Designing a minibinder for a Kroppenstedtia KTSC domain

How does a small helical protein grip a sheet on which acidic, basic and aromatic side chains lie side by side? Covering such a surface displaces water, and polar groups that lose water need new partners. That is the problem posed by the KTSC domain-containing protein from Kroppenstedtia, the target of this ranked series of 74-residue minibinders.

Target sequence: MEDSRYDYDLEKVSYDDLKEILACGREIEFYYKGVRYSITHVASGFSLCRYHSPDPWNFPDDQELLKKARIDGKSLKKIWGEVTVEEIF

Starting binder: SATERLVQRAFDDAQAVVERIRAGGRSAVSREELEALLALLKRAAEALRRHGKDGSSVFRILEMHVRYVERQLQ

All structures here are computed, and each effect reflects a model's rating of the interface, with nothing measured. Each round mutates the best design so far, called the parent.

Round 1. Should the variant with E63R, Y68H and R71P be considered a downgrade from the parent?

Result: Yes, a large predicted downgrade. In the parent's third helix, Tyr68 rests on target Phe89, Arg71 lies against target Arg5, and Glu63 has no steady partner. The variant cannot be placed reliably on the target, and this round alone cannot divide the blame.

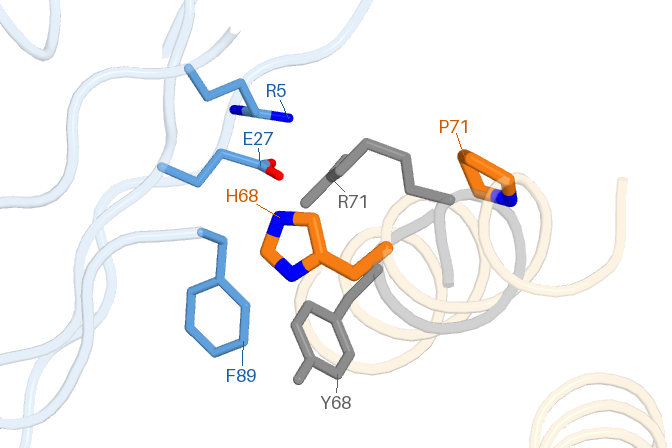
Y68H and R71P overlaid on the parent's pose near target Arg5, Glu27 and Phe89, with old side chains gray, new ones orange and target residues blue. The close-ups each come from a single predicted structure, whose polar contacts are dashed; the text counts only contacts that most of the models share.

Round 2. Do E19D, I61L and R71T together rate as positive, negative or null for affinity?

Result: Strongly negative, the model predicts. Binder Ile61 sits against target Cys49 and Tyr51, while binder Glu19 and Arg71 each face a like charge. No dependable binding arrangement emerges after the mutations. Leucine branches differently from isoleucine, and aspartate and threonine are poorer helix formers than the residues they replace, so any of the three could contribute.

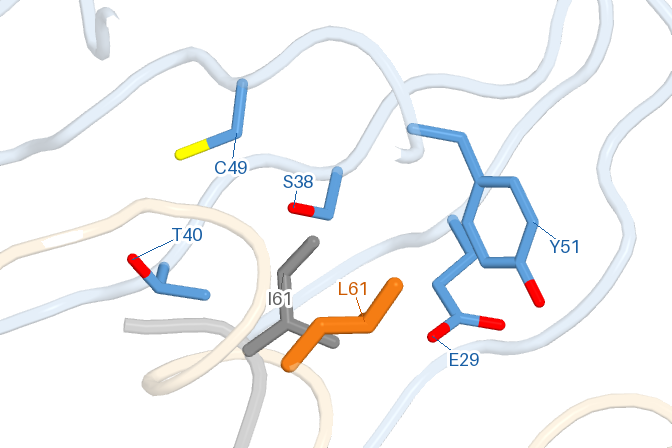
I61L beside target Glu29, Ser38, Thr40, Cys49 and Tyr51.

Round 3. Is R71P alone good or bad for binding?

Result: Very bad, by prediction. Binder Arg71 touches target Arg5 despite their shared positive charge, and with proline there the binder's placement becomes uncertain. Proline lacks the backbone hydrogen that a helix needs, so it probably distorts the end of helix 3. This mutation could be enough to account for round 1.

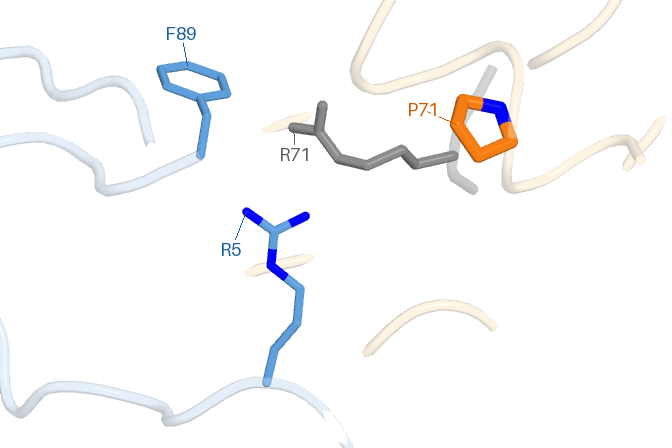
R71P overlaid on the parent's pose near target Arg5 and Phe89.

Round 4. Is the variant with R60Y, M64V and R67Q an improvement over the parent?

Result: No, it is predicted to be a long step backward. Binder Arg60 lies over target Thr40 and Cys49, and binder Met64 spreads across target Glu27, Glu29, Ser38, Thr40 and Phe89. Binder Arg67 forms a salt bridge with target Glu27 and hydrogen-bonds to the target backbone at His41. The variant finds no convincing fit. Valine's short reach and glutamine's lack of charge are plausible causes, though neither is isolated.

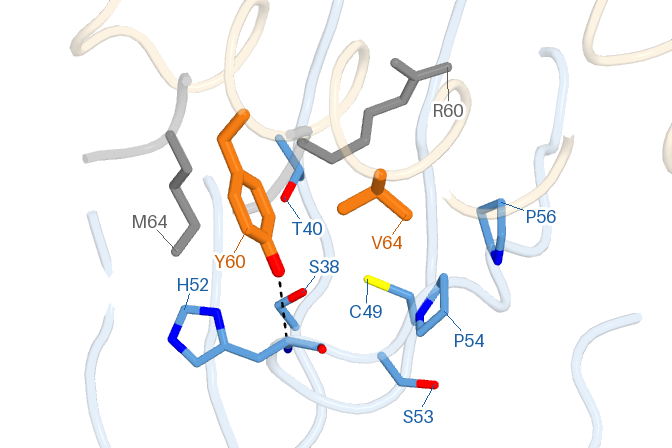
R60Y and M64V with target Ser38, Thr40, Cys49 and Pro56.

Round 5. Would E19R count as a downgrade from the parent?

Result: No, a predicted upgrade. Binder Glu19, in helix 1, sits close to the equally negative target Glu86. Arginine forms a salt bridge there, probably turning repulsion into attraction. Elsewhere, binder Gln8 gains a hydrogen bond to target His52, while binder Arg22 loses one to the backbone of target Glu86. E19R is carried forward.

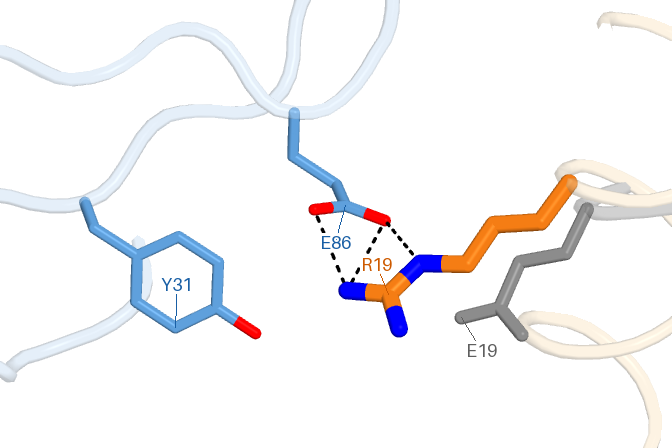
E19R beside target Tyr31 and Glu86.

Round 6. How do H51E, R60L and Q72A rate for affinity: positive, negative or null?

Result: Most likely positive, with a large computed gain. At binder position 60, leucine gives up arginine's hydrogen bonds to target Ser47 and Asn58 and settles against target Thr40, Cys49 and Pro56. A compact hydrocarbon plausibly suits this mostly nonpolar patch. Binder position 51 has no lasting contact before or after, and binder Ala72 only grazes target Met1. The contacts point toward Leu60 without proving it responsible, and all three mutations join the parent.

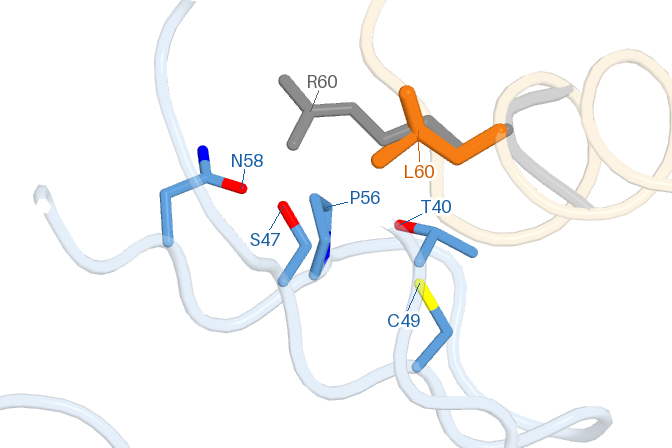
R60L among target Thr40, Ser47, Cys49, Pro56 and Asn58.

Round 7. Good or bad for binding: F11V, Q15M and I61Y?

Result: Bad, by a wide predicted margin. Binder Val11 still touches target Tyr51, as phenylalanine does, but binder Met15 loses glutamine's hydrogen bonds to target Tyr31 and Glu86. Binder Tyr61 trades isoleucine's contacts with target Ser38 and Cys49 for a hydrogen bond to target Glu29, which binder Met64 no longer touches. The new bond apparently cannot offset the combined losses.

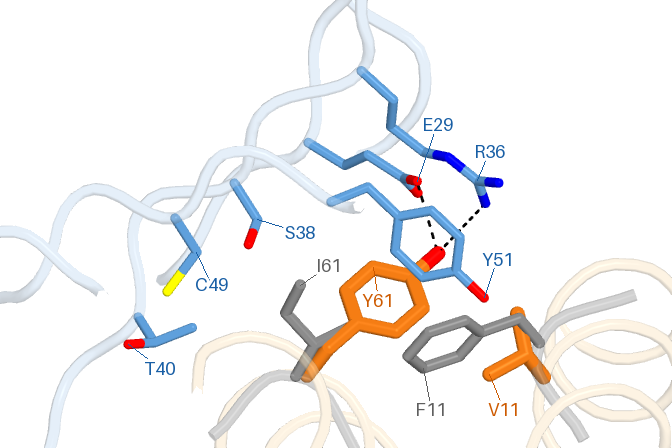
I61Y and F11V near target Glu29, Ser38, Cys49 and Tyr51.

Round 8. Do M64E, R67M and A72M improve on the parent?

Result: No, modelled binding falls sharply. The parent's Met64 lies against target Glu27 and Glu29, its Arg67 pairs with that same Glu27, and its Ala72 hardly reaches the target. The variant has no trustworthy placement. Adding a negative charge beside these acids while removing a positive one probably causes repulsion.

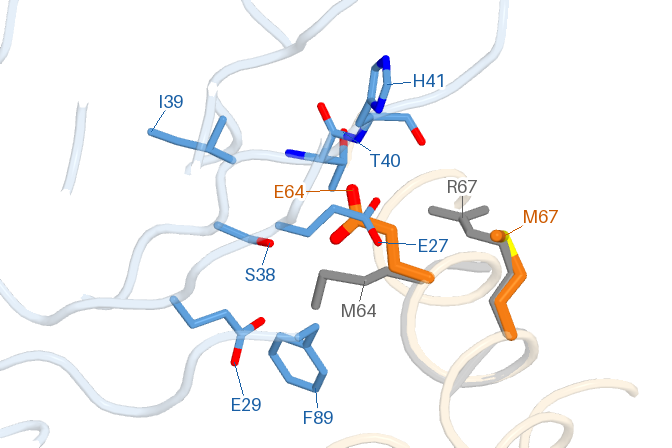
M64E and R67M overlaid on the parent's pose near target Glu27, Glu29, His41 and Phe89.

Round 9. Should V18A be considered a downgrade?

Result: Yes, a predicted downgrade. Binder Val18 nestles against target Glu87 and Phe89, whereas alanine merely brushes the former. Binder Met64 and His65 pick up contacts with target Ser38 and Glu29, respectively, but these seem not to repay the lost packing.

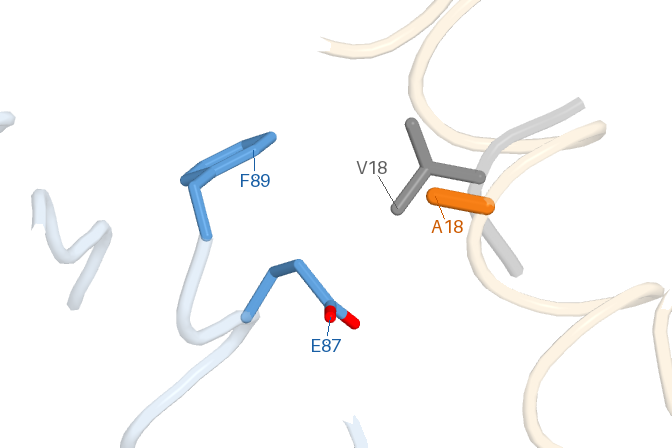
V18A beside target Glu87 and Phe89.

Round 10. Is V58D positive, negative or null for affinity?

Result: Positive, according to the prediction. Binder Val58 has no steady target contact, but aspartate accepts a hydrogen bond from the backbone of target His52, which may anchor that loop. Binder Phe11 and Ser56 now reach target His52 and Pro54, respectively. Binder Ser57 shifts its backbone hydrogen bond from target Pro54 to Ser53, and binder Leu60 leaves target Thr40. V58D is kept.

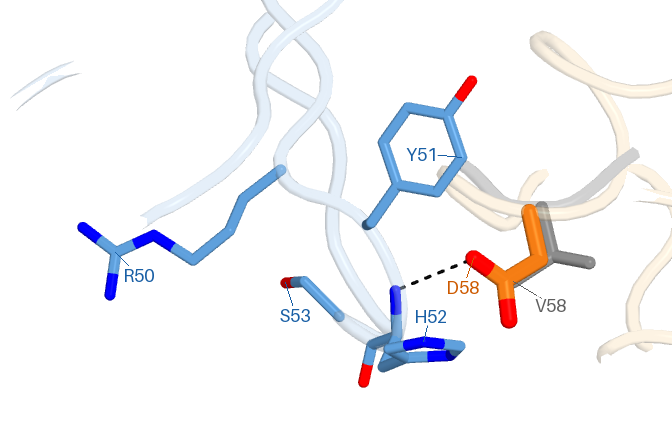
V58D alongside target Arg50, Tyr51, His52 and Ser53.

Round 11. Is F11V by itself good or bad for binding?

Result: Bad, with a large predicted loss. Binder Phe11 spans target Tyr51 and His52, while valine reaches only the tyrosine. Binder Gln15 also switches its hydrogen bonds from target Tyr31 and Glu86 to target Glu29 and Arg36. The broad ring may help seat helix 1, which would fit round 7 too.

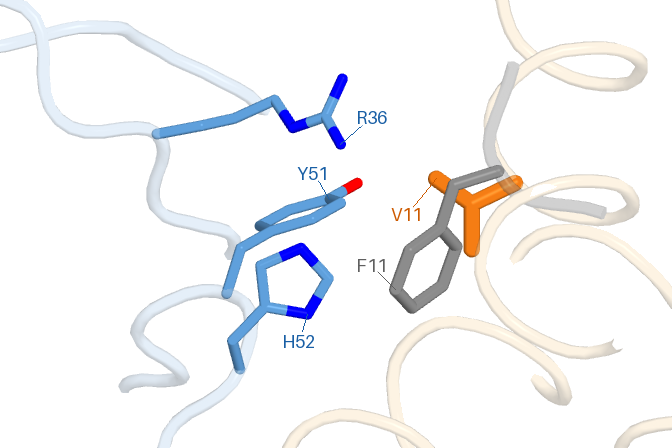
F11V near target Arg36, Tyr51 and His52.

Round 12. Is the variant with R19P, S56D and R67P an improvement?

Result: No, it is expected to bind far worse. The parent's Arg19 and Arg67 bridge to target Glu86 and Glu27, and its Ser56 touches target Pro54. The model cannot settle the variant on the target. The prolines remove both charges and probably disrupt both helices, obscuring any effect of S56D.

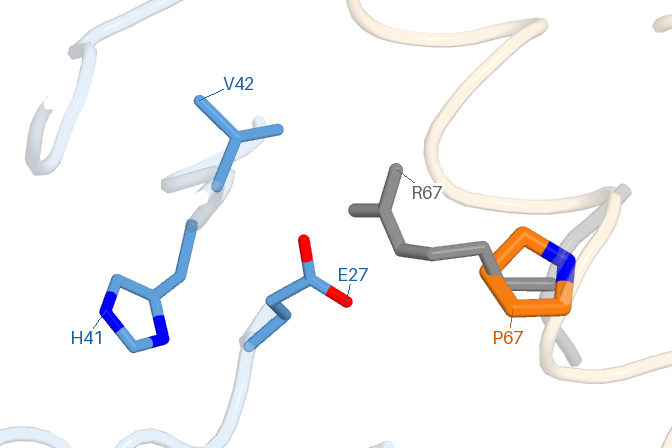
R67P overlaid on the parent's pose near target Glu27, His41 and Val42.

Round 13. Do R22V, S57N and L60F amount to a downgrade?

Result: Yes, a steep predicted downgrade. Valine at binder position 22 loses arginine's salt bridge to target Glu87 and its contact with target Leu10. Binder Asn57 hydrogen-bonds to the target backbone at Arg50 and Ser53, and binder Phe60 extends to target Val42. Yet binder Ser56 leaves target Pro54, and binder Arg67 loses its bond to target His41. The missing bridge, crowding by larger side chains, or both may be responsible.

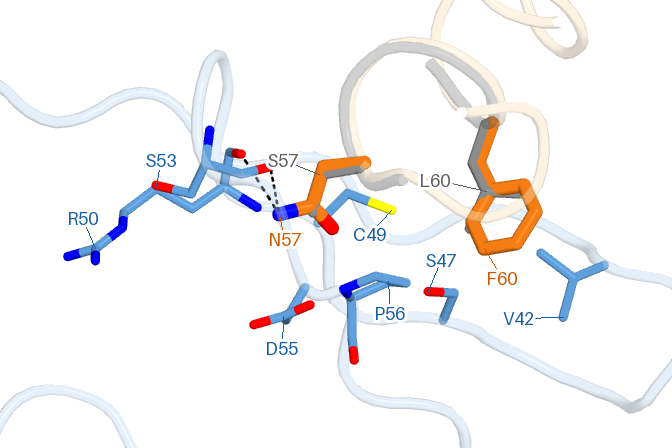
S57N and L60F among target Val42, Cys49, Arg50, Ser53 and Pro56.

Round 14. How does R71W rate for affinity: positive, negative or null?

Result: Most likely null, as the prediction hardly moves. Binder Trp71 lies against target Arg5 and removes a pairing of like charges. That repulsion apparently costs little, which supports a backbone explanation for proline's effect here. The parent keeps Arg71.

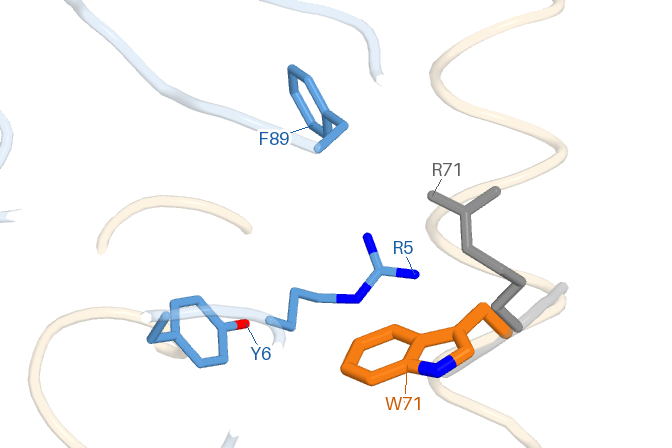
R71W near target Arg5, Tyr6 and Phe89.

Round 15. Good or bad for binding: R19L, L60R and H65G?

Result: Very bad, the model suggests. Binder Leu19 cannot keep the salt bridge to target Glu86. Binder Arg60 touches target Cys49 but loses leucine's contact with target Pro56. Binder Gly65 gives up histidine's contact with target Phe89 and may loosen the helix. Their separate shares of the loss are unknown.

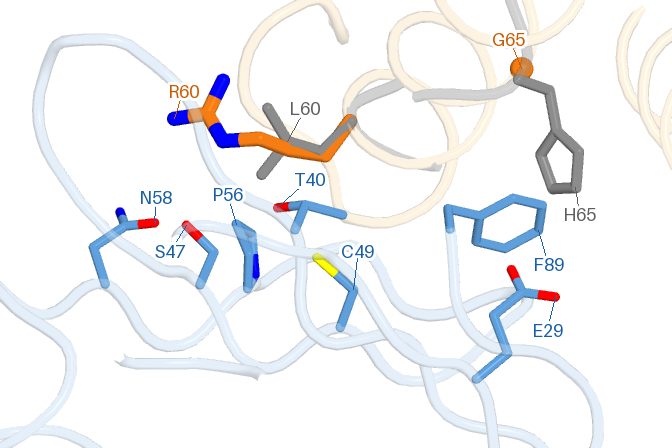
L60R and H65G with target Glu29, Cys49, Pro56 and Phe89.

Round 16. Does S56E improve on the parent?

Result: No, predicted binding is on par. Serine and glutamate at this binder loop position both touch target Pro54, and the added charge finds no partner. The parent keeps Ser56.

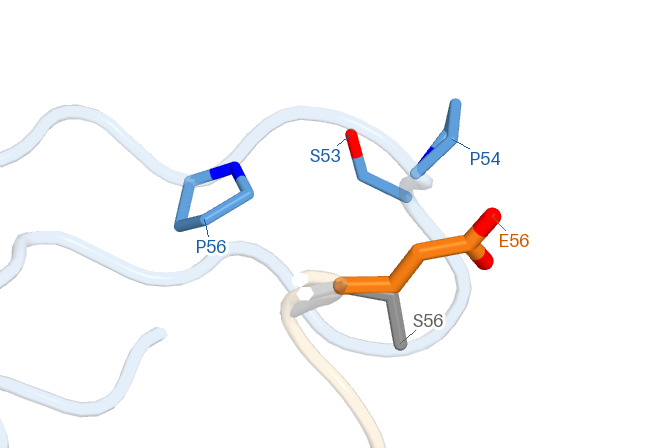
S56E beside target Ser53, Pro54 and Pro56.

Round 17. Should H65L be considered a downgrade?

Result: No, essentially a lateral move in the model. Histidine and leucine both rest on target Phe89, suggesting that moderate bulk is enough at this position. The parent keeps His65.

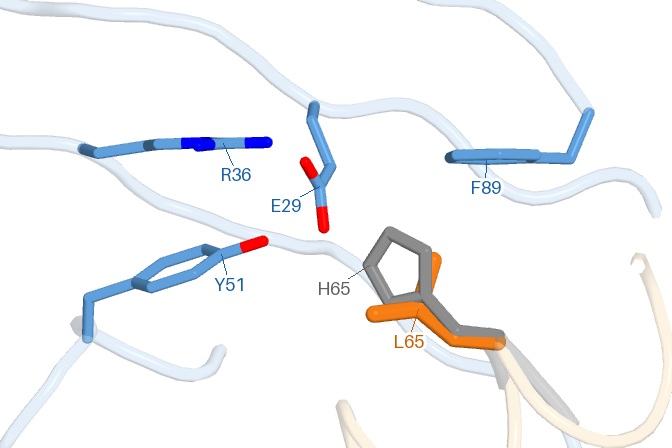
H65L near target Glu29, Arg36, Tyr51 and Phe89.

The best design overall is the round 10 variant, which carries E19R, H51E, V58D, R60L and Q72A. It ranks far above the start, and its interface is predicted with confidence.

Final binder: SATERLVQRAFDDAQAVVRRIRAGGRSAVSREELEALLALLKRAAEALRREGKDGSSDFLILEMHVRYVERALQ

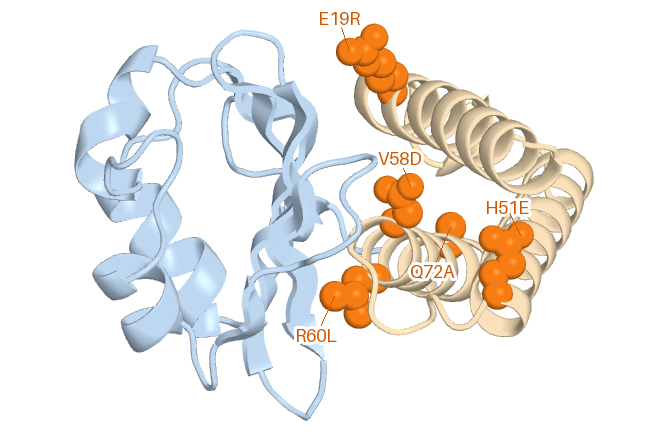
The whole final complex, with the target pale blue, the binder pale orange and side chains that differ from the start as orange spheres.

What does this target want from a binder? The predictions favor positive side chains opposite its acids, with binder Arg19, Arg22 and Arg67 meeting target Glu86, Glu87 and Glu27, although only Arg19 is tested alone. They also favor a hydrogen bond acceptor at binder position 58, where aspartate reaches the backbone of target His52.

For packing, they favor an aromatic ring at binder position 11, against target Tyr51 and His52, and valine over alanine at binder position 18, against target Glu87 and Phe89. The binder's nonpolar Leu60, Ile61 and Met64 cover the sheet, while its Gln15 and Ser57 add hydrogen bonds, though the evidence for these comes from combined mutations. Binder positions 56, 65 and 71 tolerate glutamate, leucine and tryptophan, respectively, without gain.

The predictions disfavor proline in the contacting helices, smaller side chains at binder positions 11 and 18, acids facing the target's glutamates, and combinations that give up the salt bridges.